A phenylalanine on a helix of 30S ribosomal protein S6 from Pelagomonadales sits in the middle of this binding site, with a leucine close by, lysines farther along the helix and a strand edge alongside. The binder is a 78-residue minibinder. All structures here are computed, and each effect comes from comparing predicted interfaces, not from measurement.

Target sequence: MTTKKNSYTCVLIFKEMANNTNFQLMTFSYAQFLKKLGASDISAITKNEYQLAYPLQKSTDVKFIEFSFDVSPQALKTFTQRLRLDELLLRFFLTKKA

Starting binder: MSELLREYKELVKKMKKKAEENPDNQFLQQMYRLAEKILREAEKQGSISPQESQMRKLVDLMKDYLEDDGDIKFRQIN

Predicted complex (target, then binder):
């Protein structure tokens, strides 16, 4: 029985960092972690500044990464467990694509 | 310490060659540019102590990439 991969979009929103280098390293690390979990069609879009849909945060320099990938539900669980341990992550939004 | 810097420089050289061969691969380009930037900062300071943690992470990242350069698409919007 082959576990079916689903397509997901995951937006990661990080606390303001003093150093863009650490943000880039996180981006590379998460991308390669997804690959190690067996994800395919991995893409990442990064943006150093993001205006939130509503003004809940006082930070104007929020950094985020949007990943798109296909992965099994079991591997997705492992990925989100890692995200919950990241102290620099303000929040993440996971969406299953149709 | 000098072992880390030697290994790091060797990996940057390999990444530079791959980046030159693959100009449209943004993931590769951004990883190489960051690795080179960190190397230049360490050389300017005359010490790798401030960048050692970042350099160790990049050694692992560059090794993983060179062993398996699968399709990771990268796009940066500023």

That phenylalanine is the target's F28. At the start, the binder surrounds it with F27, Q30, M31 and L34 from helix 2 and L61 from helix 3, while its C-terminal strand pairs with target residues I42 to T46. Every mutation is in the binder, and each variant is compared with the baseline, the best design so far.

With L61→K and Y65→F, both in helix 3, predicted affinity falls sharply. L61 lies against the target's F28, S29 and Q32, whereas Y65 only grazes Q32. The variant cannot be placed reliably; a charge beside the aromatic ring is a likely cause, though the mutations are not separated.

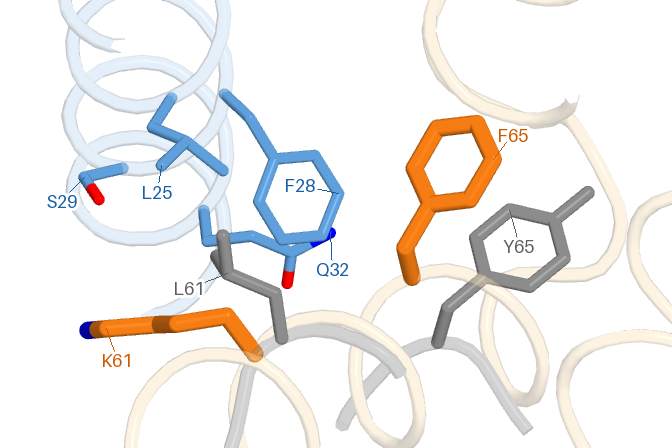
L61→K and Y65→F, with old side chains in gray, new ones in orange and target residues L25, F28, S29 and Q32 in blue. Here and below, any dashes link polar atoms that lie close in one sampled model; the text counts only contacts that most of the models share.

The combination F27→L, L61→T and K73→N comes out far behind in the prediction. No dependable binding arrangement emerges. Binder F27 and L61 both cover target F28 in the baseline, so shrinking them together may leave the ring poorly enclosed.

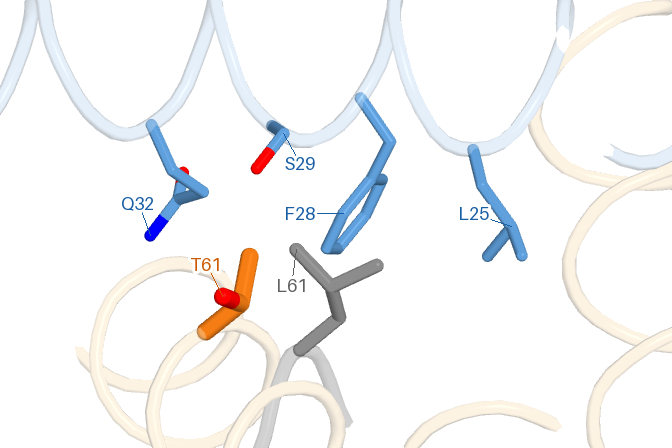
L61→T beside target L25, F28, S29 and Q32.

M31→F, I38→L and R75→F leave predicted affinity about the same. The helix 2 positions keep their target partners, F28 and T21. Binder F75 reaches target T27, F28 and A44 but gives up backbone hydrogen bonds to A44 and T46, so new packing may offset poorer strand pairing.

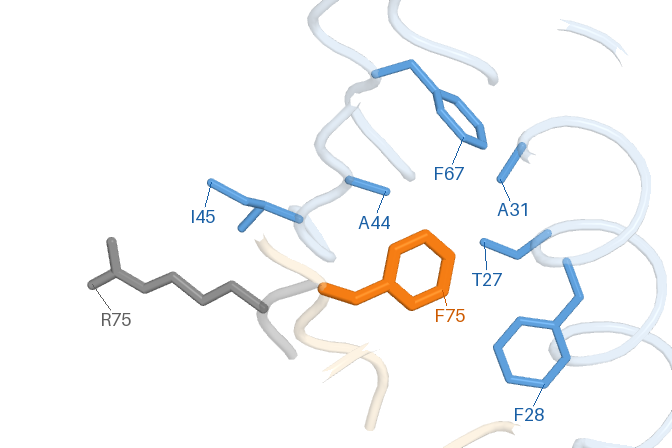
R75→F among target T27, F28, A31, A44 and I45.

L58→P with D68→Y is predicted to impair binding severely. In the baseline, L58 rests on target L25 and D68 forms a salt bridge with target K35. The variant has no trustworthy placement, plausibly because proline disrupts helix 3 while tyrosine removes the charge pair.

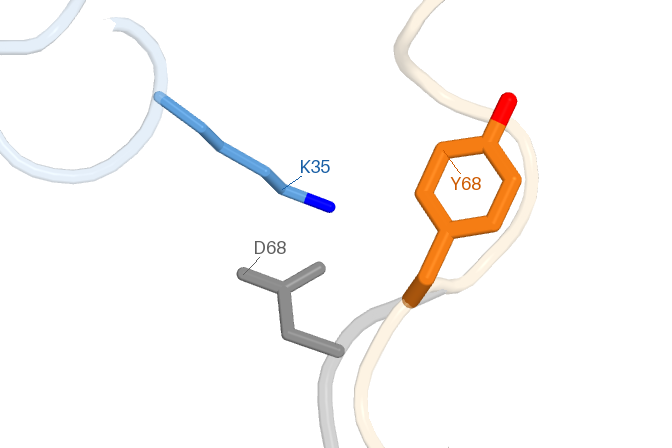
D68→Y near target K35, with the variant laid onto the earlier design's pose.

For Q30→S and K57→Q, predicted affinity is higher, and this variant becomes the baseline. Serine still contacts target F28, and Q57 brushes target S29 as well as L25. These small differences do not explain the gain.

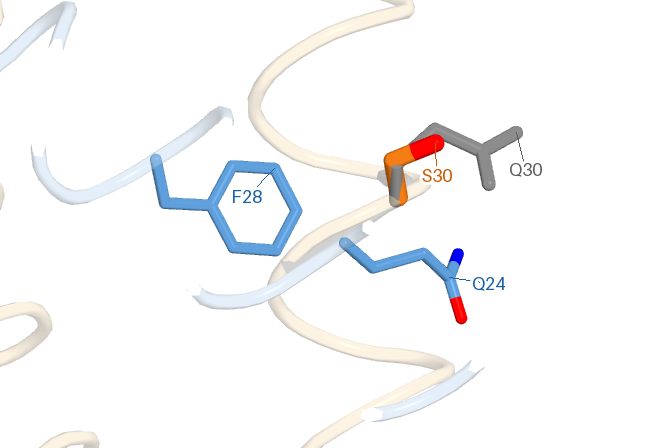
Q30→S next to target Q24 and F28.

Next, D71→G and R75→E come out ahead in the prediction and are carried forward. Both positions keep their contacts, including the backbone bonds from 75 to target A44 and T46, and binder F74 picks up packing against target T27. Glycine may let the loop settle, or glutamate may suit a lysine-bearing surface.

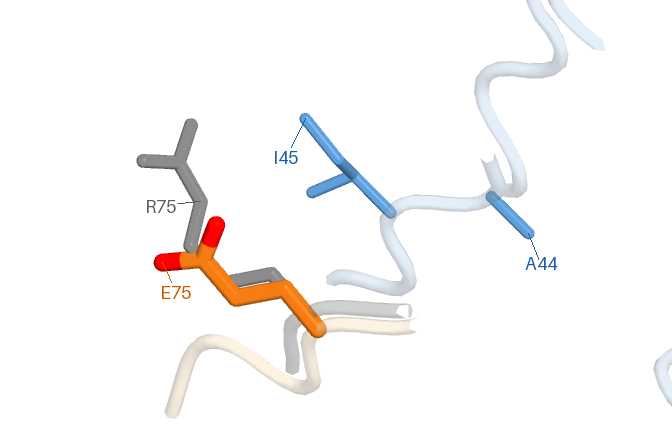
R75→E alongside target A44 and I45.

Predicted affinity is much lower with L61→A, D64→E and Y65→H, and the complex is too uncertain to read. In the baseline, D64 pairs with target K36, and glutamate preserves that charge. Removing most of the leucine that covers target F28 seems the likelier problem.

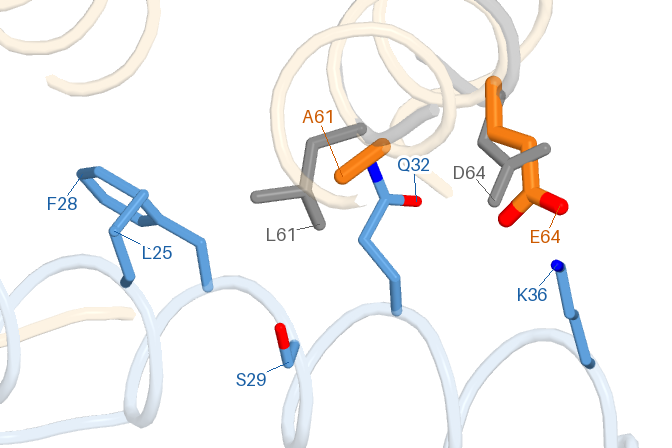
L61→A and D64→E overlaid on the earlier design's pose, near target F28, Q32 and K36.

F27→W plus Q76→E comes out behind in the prediction. Tryptophan adds target T27 to its neighbors and E76 hydrogen-bonds to target N48, but binder L61 loses its contact with target S29 and its bond to Q32. The larger ring may displace helix 3.

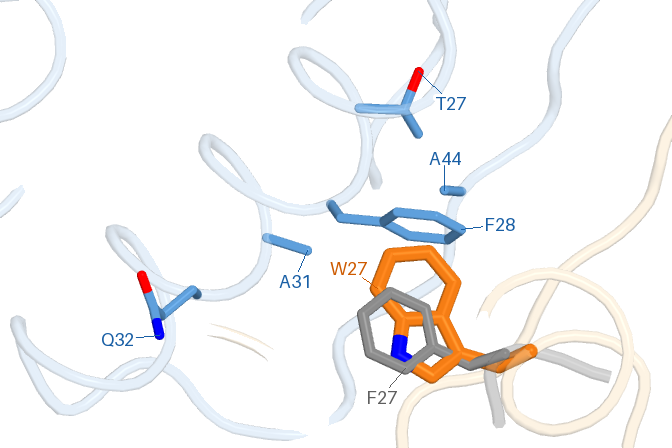
F27→W among target T27, F28, A31, Q32 and A44.

After L58→I and D69→A, predicted affinity falls steeply, and no reliable pose remains. Binder D69 only skims target K35, while L58 sits on target L25. A side chain branched close to the backbone may fit poorly at that helical position, though the loop mutation could contribute.

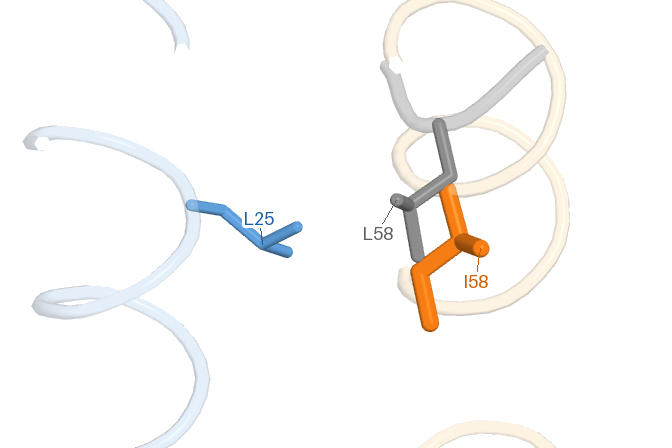
L58→I against target L25.

Together, D64→R, D68→H and I72→V are predicted to impair binding greatly. The baseline's aspartates pair with target K36 and K35, and I72 nestles among target A31, K35 and I42. The variant's contacts are uncertain, but removing both acids and facing the lysines with arginine plausibly turns attraction into repulsion.

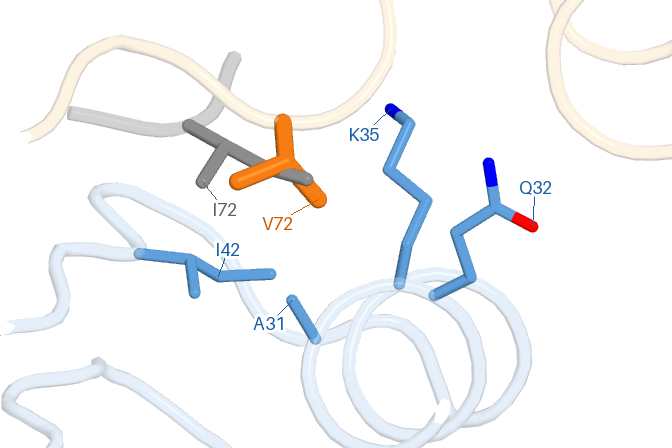
I72→V amid target A31, Q32, K35 and I42.

The variant with Q54→H and E75→R finishes far behind in the prediction. Histidine keeps the hydrogen bond to target N22 and adds contact with T21. However, position 75 loses its backbone bond to target T46, and binder L34 slips off target F28. Both losses may matter, and neither mutation can be singled out.

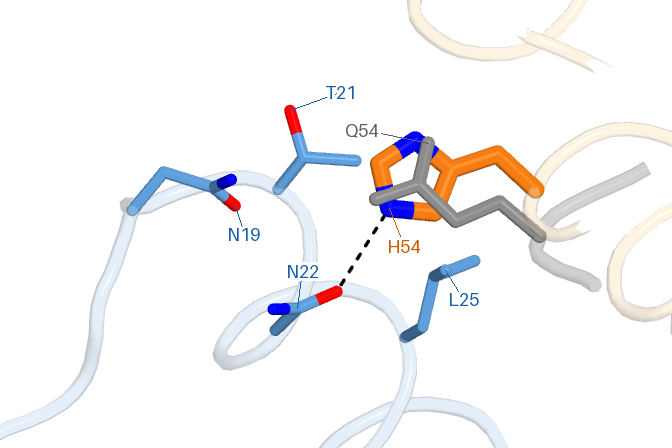
Q54→H near target N19, T21, N22 and L25.

L61→I, D64→E and E75→A give much lower predicted affinity. The salt bridge to target K36 survives, but I61 packs only against target F28, no longer S29 and Q32. Position 75 loses its backbone bonds, and binder K73 loses its bond to target A44, suggesting that helix and strand both loosen.

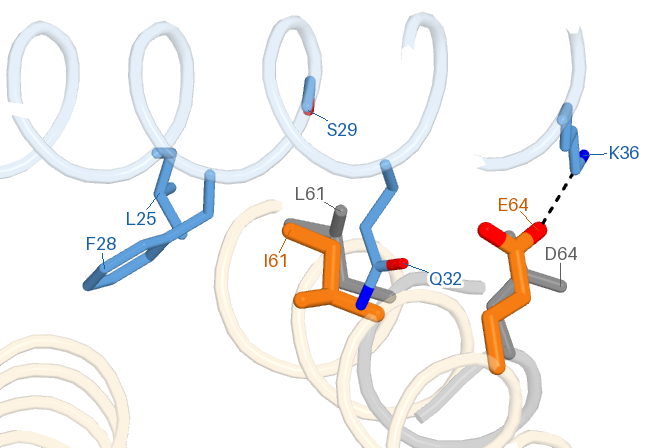
L61→I and D64→E along target F28, S29, Q32 and K36.

With Q54→E and D64→V, predicted affinity drops a long way. E54 no longer hydrogen-bonds to target N22, and valine trades the salt bridge with target K36 for packing on Q32. Binder L61 and G70 also lose hydrogen bonds to the target helix, so the cost may be spread along it.

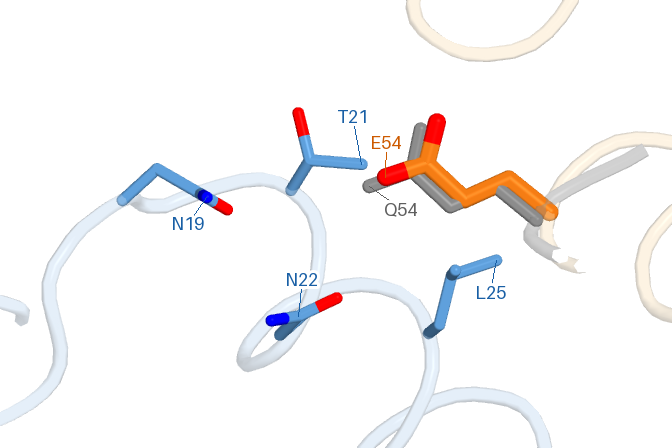
Q54→E facing target N19, T21, N22 and L25.

Q57→V and I77→E are predicted to impair binding heavily. Position 57 stays peripheral. E77 keeps the backbone bond to target T46 and gains a salt bridge with K47, but stops packing against I45. An exposed charge pair is probably a poor exchange for that hydrophobic contact.

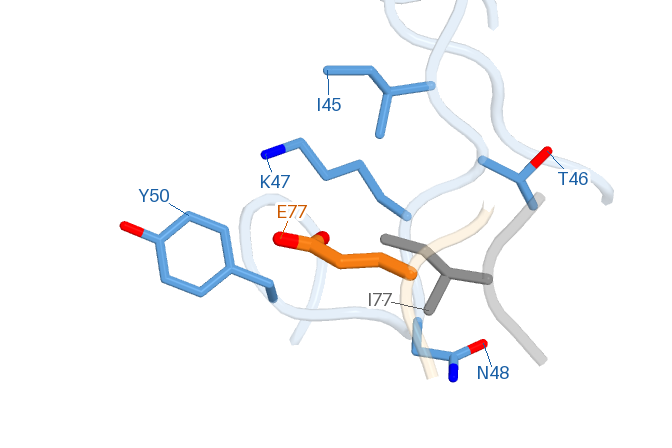
I77→E beside target I45, T46, K47, N48 and Y50.

Predicted affinity rises with D69→P, F74→Y and I77→L, which all enter the baseline. L77 retains target I45 and T46 and also lies against K47. Y74 keeps target T27 but loses T46, and P69 remains at the margin. Broader packing by leucine or a stiffer loop could account for the gain.

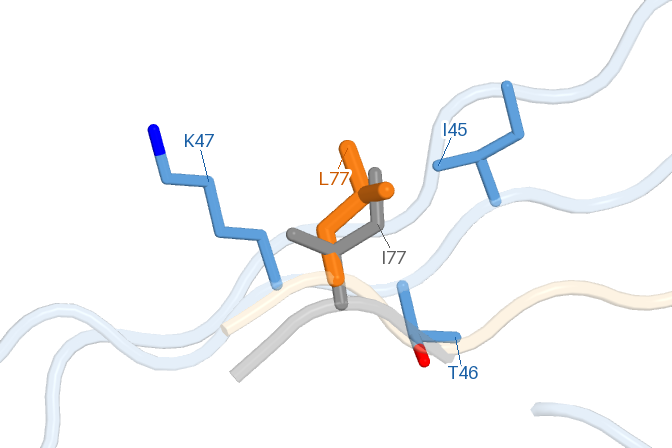
I77→L against target I45, T46 and K47.

L58→I with L61→E lands far behind in the prediction. I58 still meets target L25, but E61 leaves target F28, hydrogen-bonding to S29 and pairing with R82. Binder Q54 also loses target N22 and L25. New polar contacts apparently cannot replace the fit of the leucines.

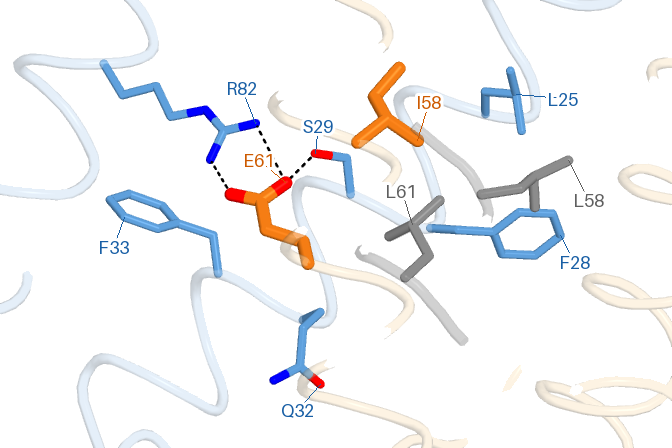
L61→E and L58→I near target L25, F28, S29, Q32 and R82.

For F27→L, L34→F and N78→P, predicted affinity is far lower. L27 no longer reaches target A31, F34 keeps the leucine's partners, and P78 gains a backbone hydrogen bond with target K47. Helix 3 contacts rearrange, with binder Q54 losing its bond to target N22, perhaps because the bulk on helix 2 is redistributed.

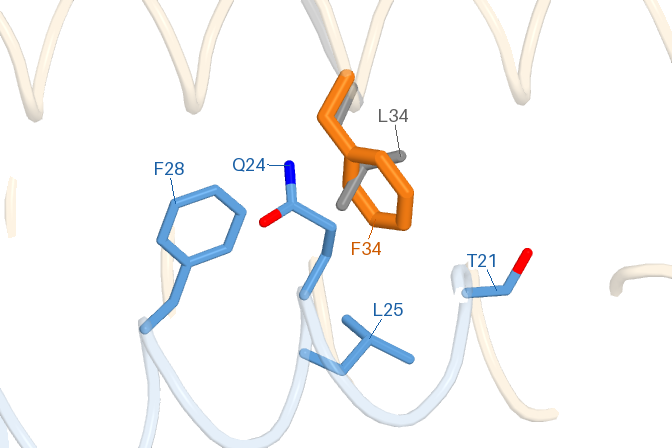
L34→F among target T21, Q24, L25 and F28.

D64→S and I72→V come out about level in the prediction and are not kept. Valine touches the same target residues as isoleucine, while serine exchanges the salt bridge with target K36 for a hydrogen bond to Q32. That bridge appears dispensable here, which points toward D64→R or D68→H in the earlier variant containing V72.

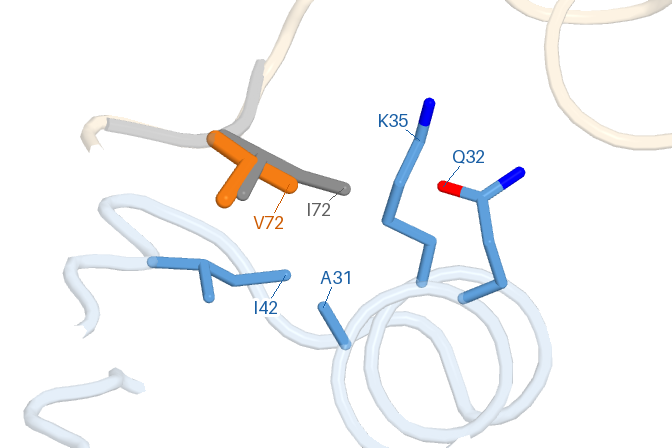
I72→V with target A31, Q32, K35 and I42.

On introducing L58→S and K73→I, predicted affinity falls sharply. I73 preserves the backbone bonds to target I42 and A44 and the contact with S43, whereas S58 hardly reaches target L25. Lost hydrophobic cover is the likelier cause, even though binder Q57 moves against that leucine.

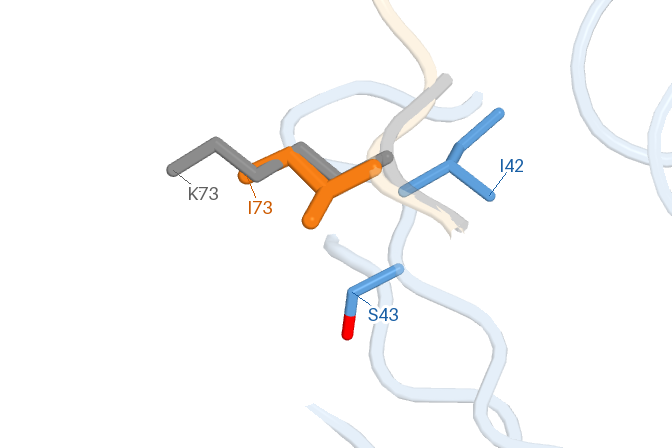
K73→I beside target I42 and S43.

The best design carries Q30→S, K57→Q, D69→P, D71→G, F74→Y, R75→E and I77→L. Its predicted affinity is far higher than that of the starting binder, and its interface is modelled with confidence.

Final binder: MSELLREYKELVKKMKKKAEENPDNQFLQSMYRLAEKILREAEKQGSISPQESQMRQLVDLMKDYLEDPGGIKYEQLN

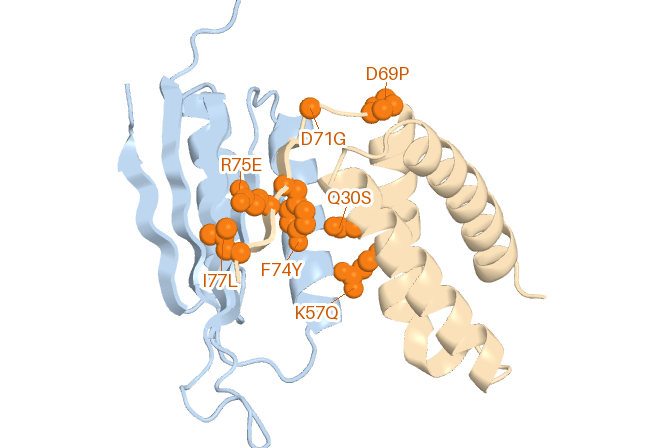
The final complex, with the target pale blue, the binder pale orange and side chains that differ from the start as orange spheres.

Against this target, the predictions favor a closely fitted hydrophobic face over the target's L25 and F28, supplied by binder F27, M31, L34, L58 and L61, with a small serine accepted at 30. Leucine is the preferred choice at 58 and 61: every variant replacing either, even with isoleucine, falls far behind, although always in company with other mutations. Larger aromatics on helix 2 bring no predicted gain in the combinations tried.

Around that face, the favored binder has Q54 hydrogen-bonded to target N22, an aspartate at 68 near target K35 and an aliphatic residue at 72, while position 64 tolerates aspartate or serine. Its strand pairs through the backbone at 73, 75 and 77 with target I42, A44 and T46, and carries an aromatic at 74, glutamate at 75 and a hydrophobic residue at 77 over target I45. The predictions argue against proline within helix 3, charged or small residues in place of the central leucines, positive charge facing the target's lysines, and salt bridges gained at the expense of hydrophobic packing.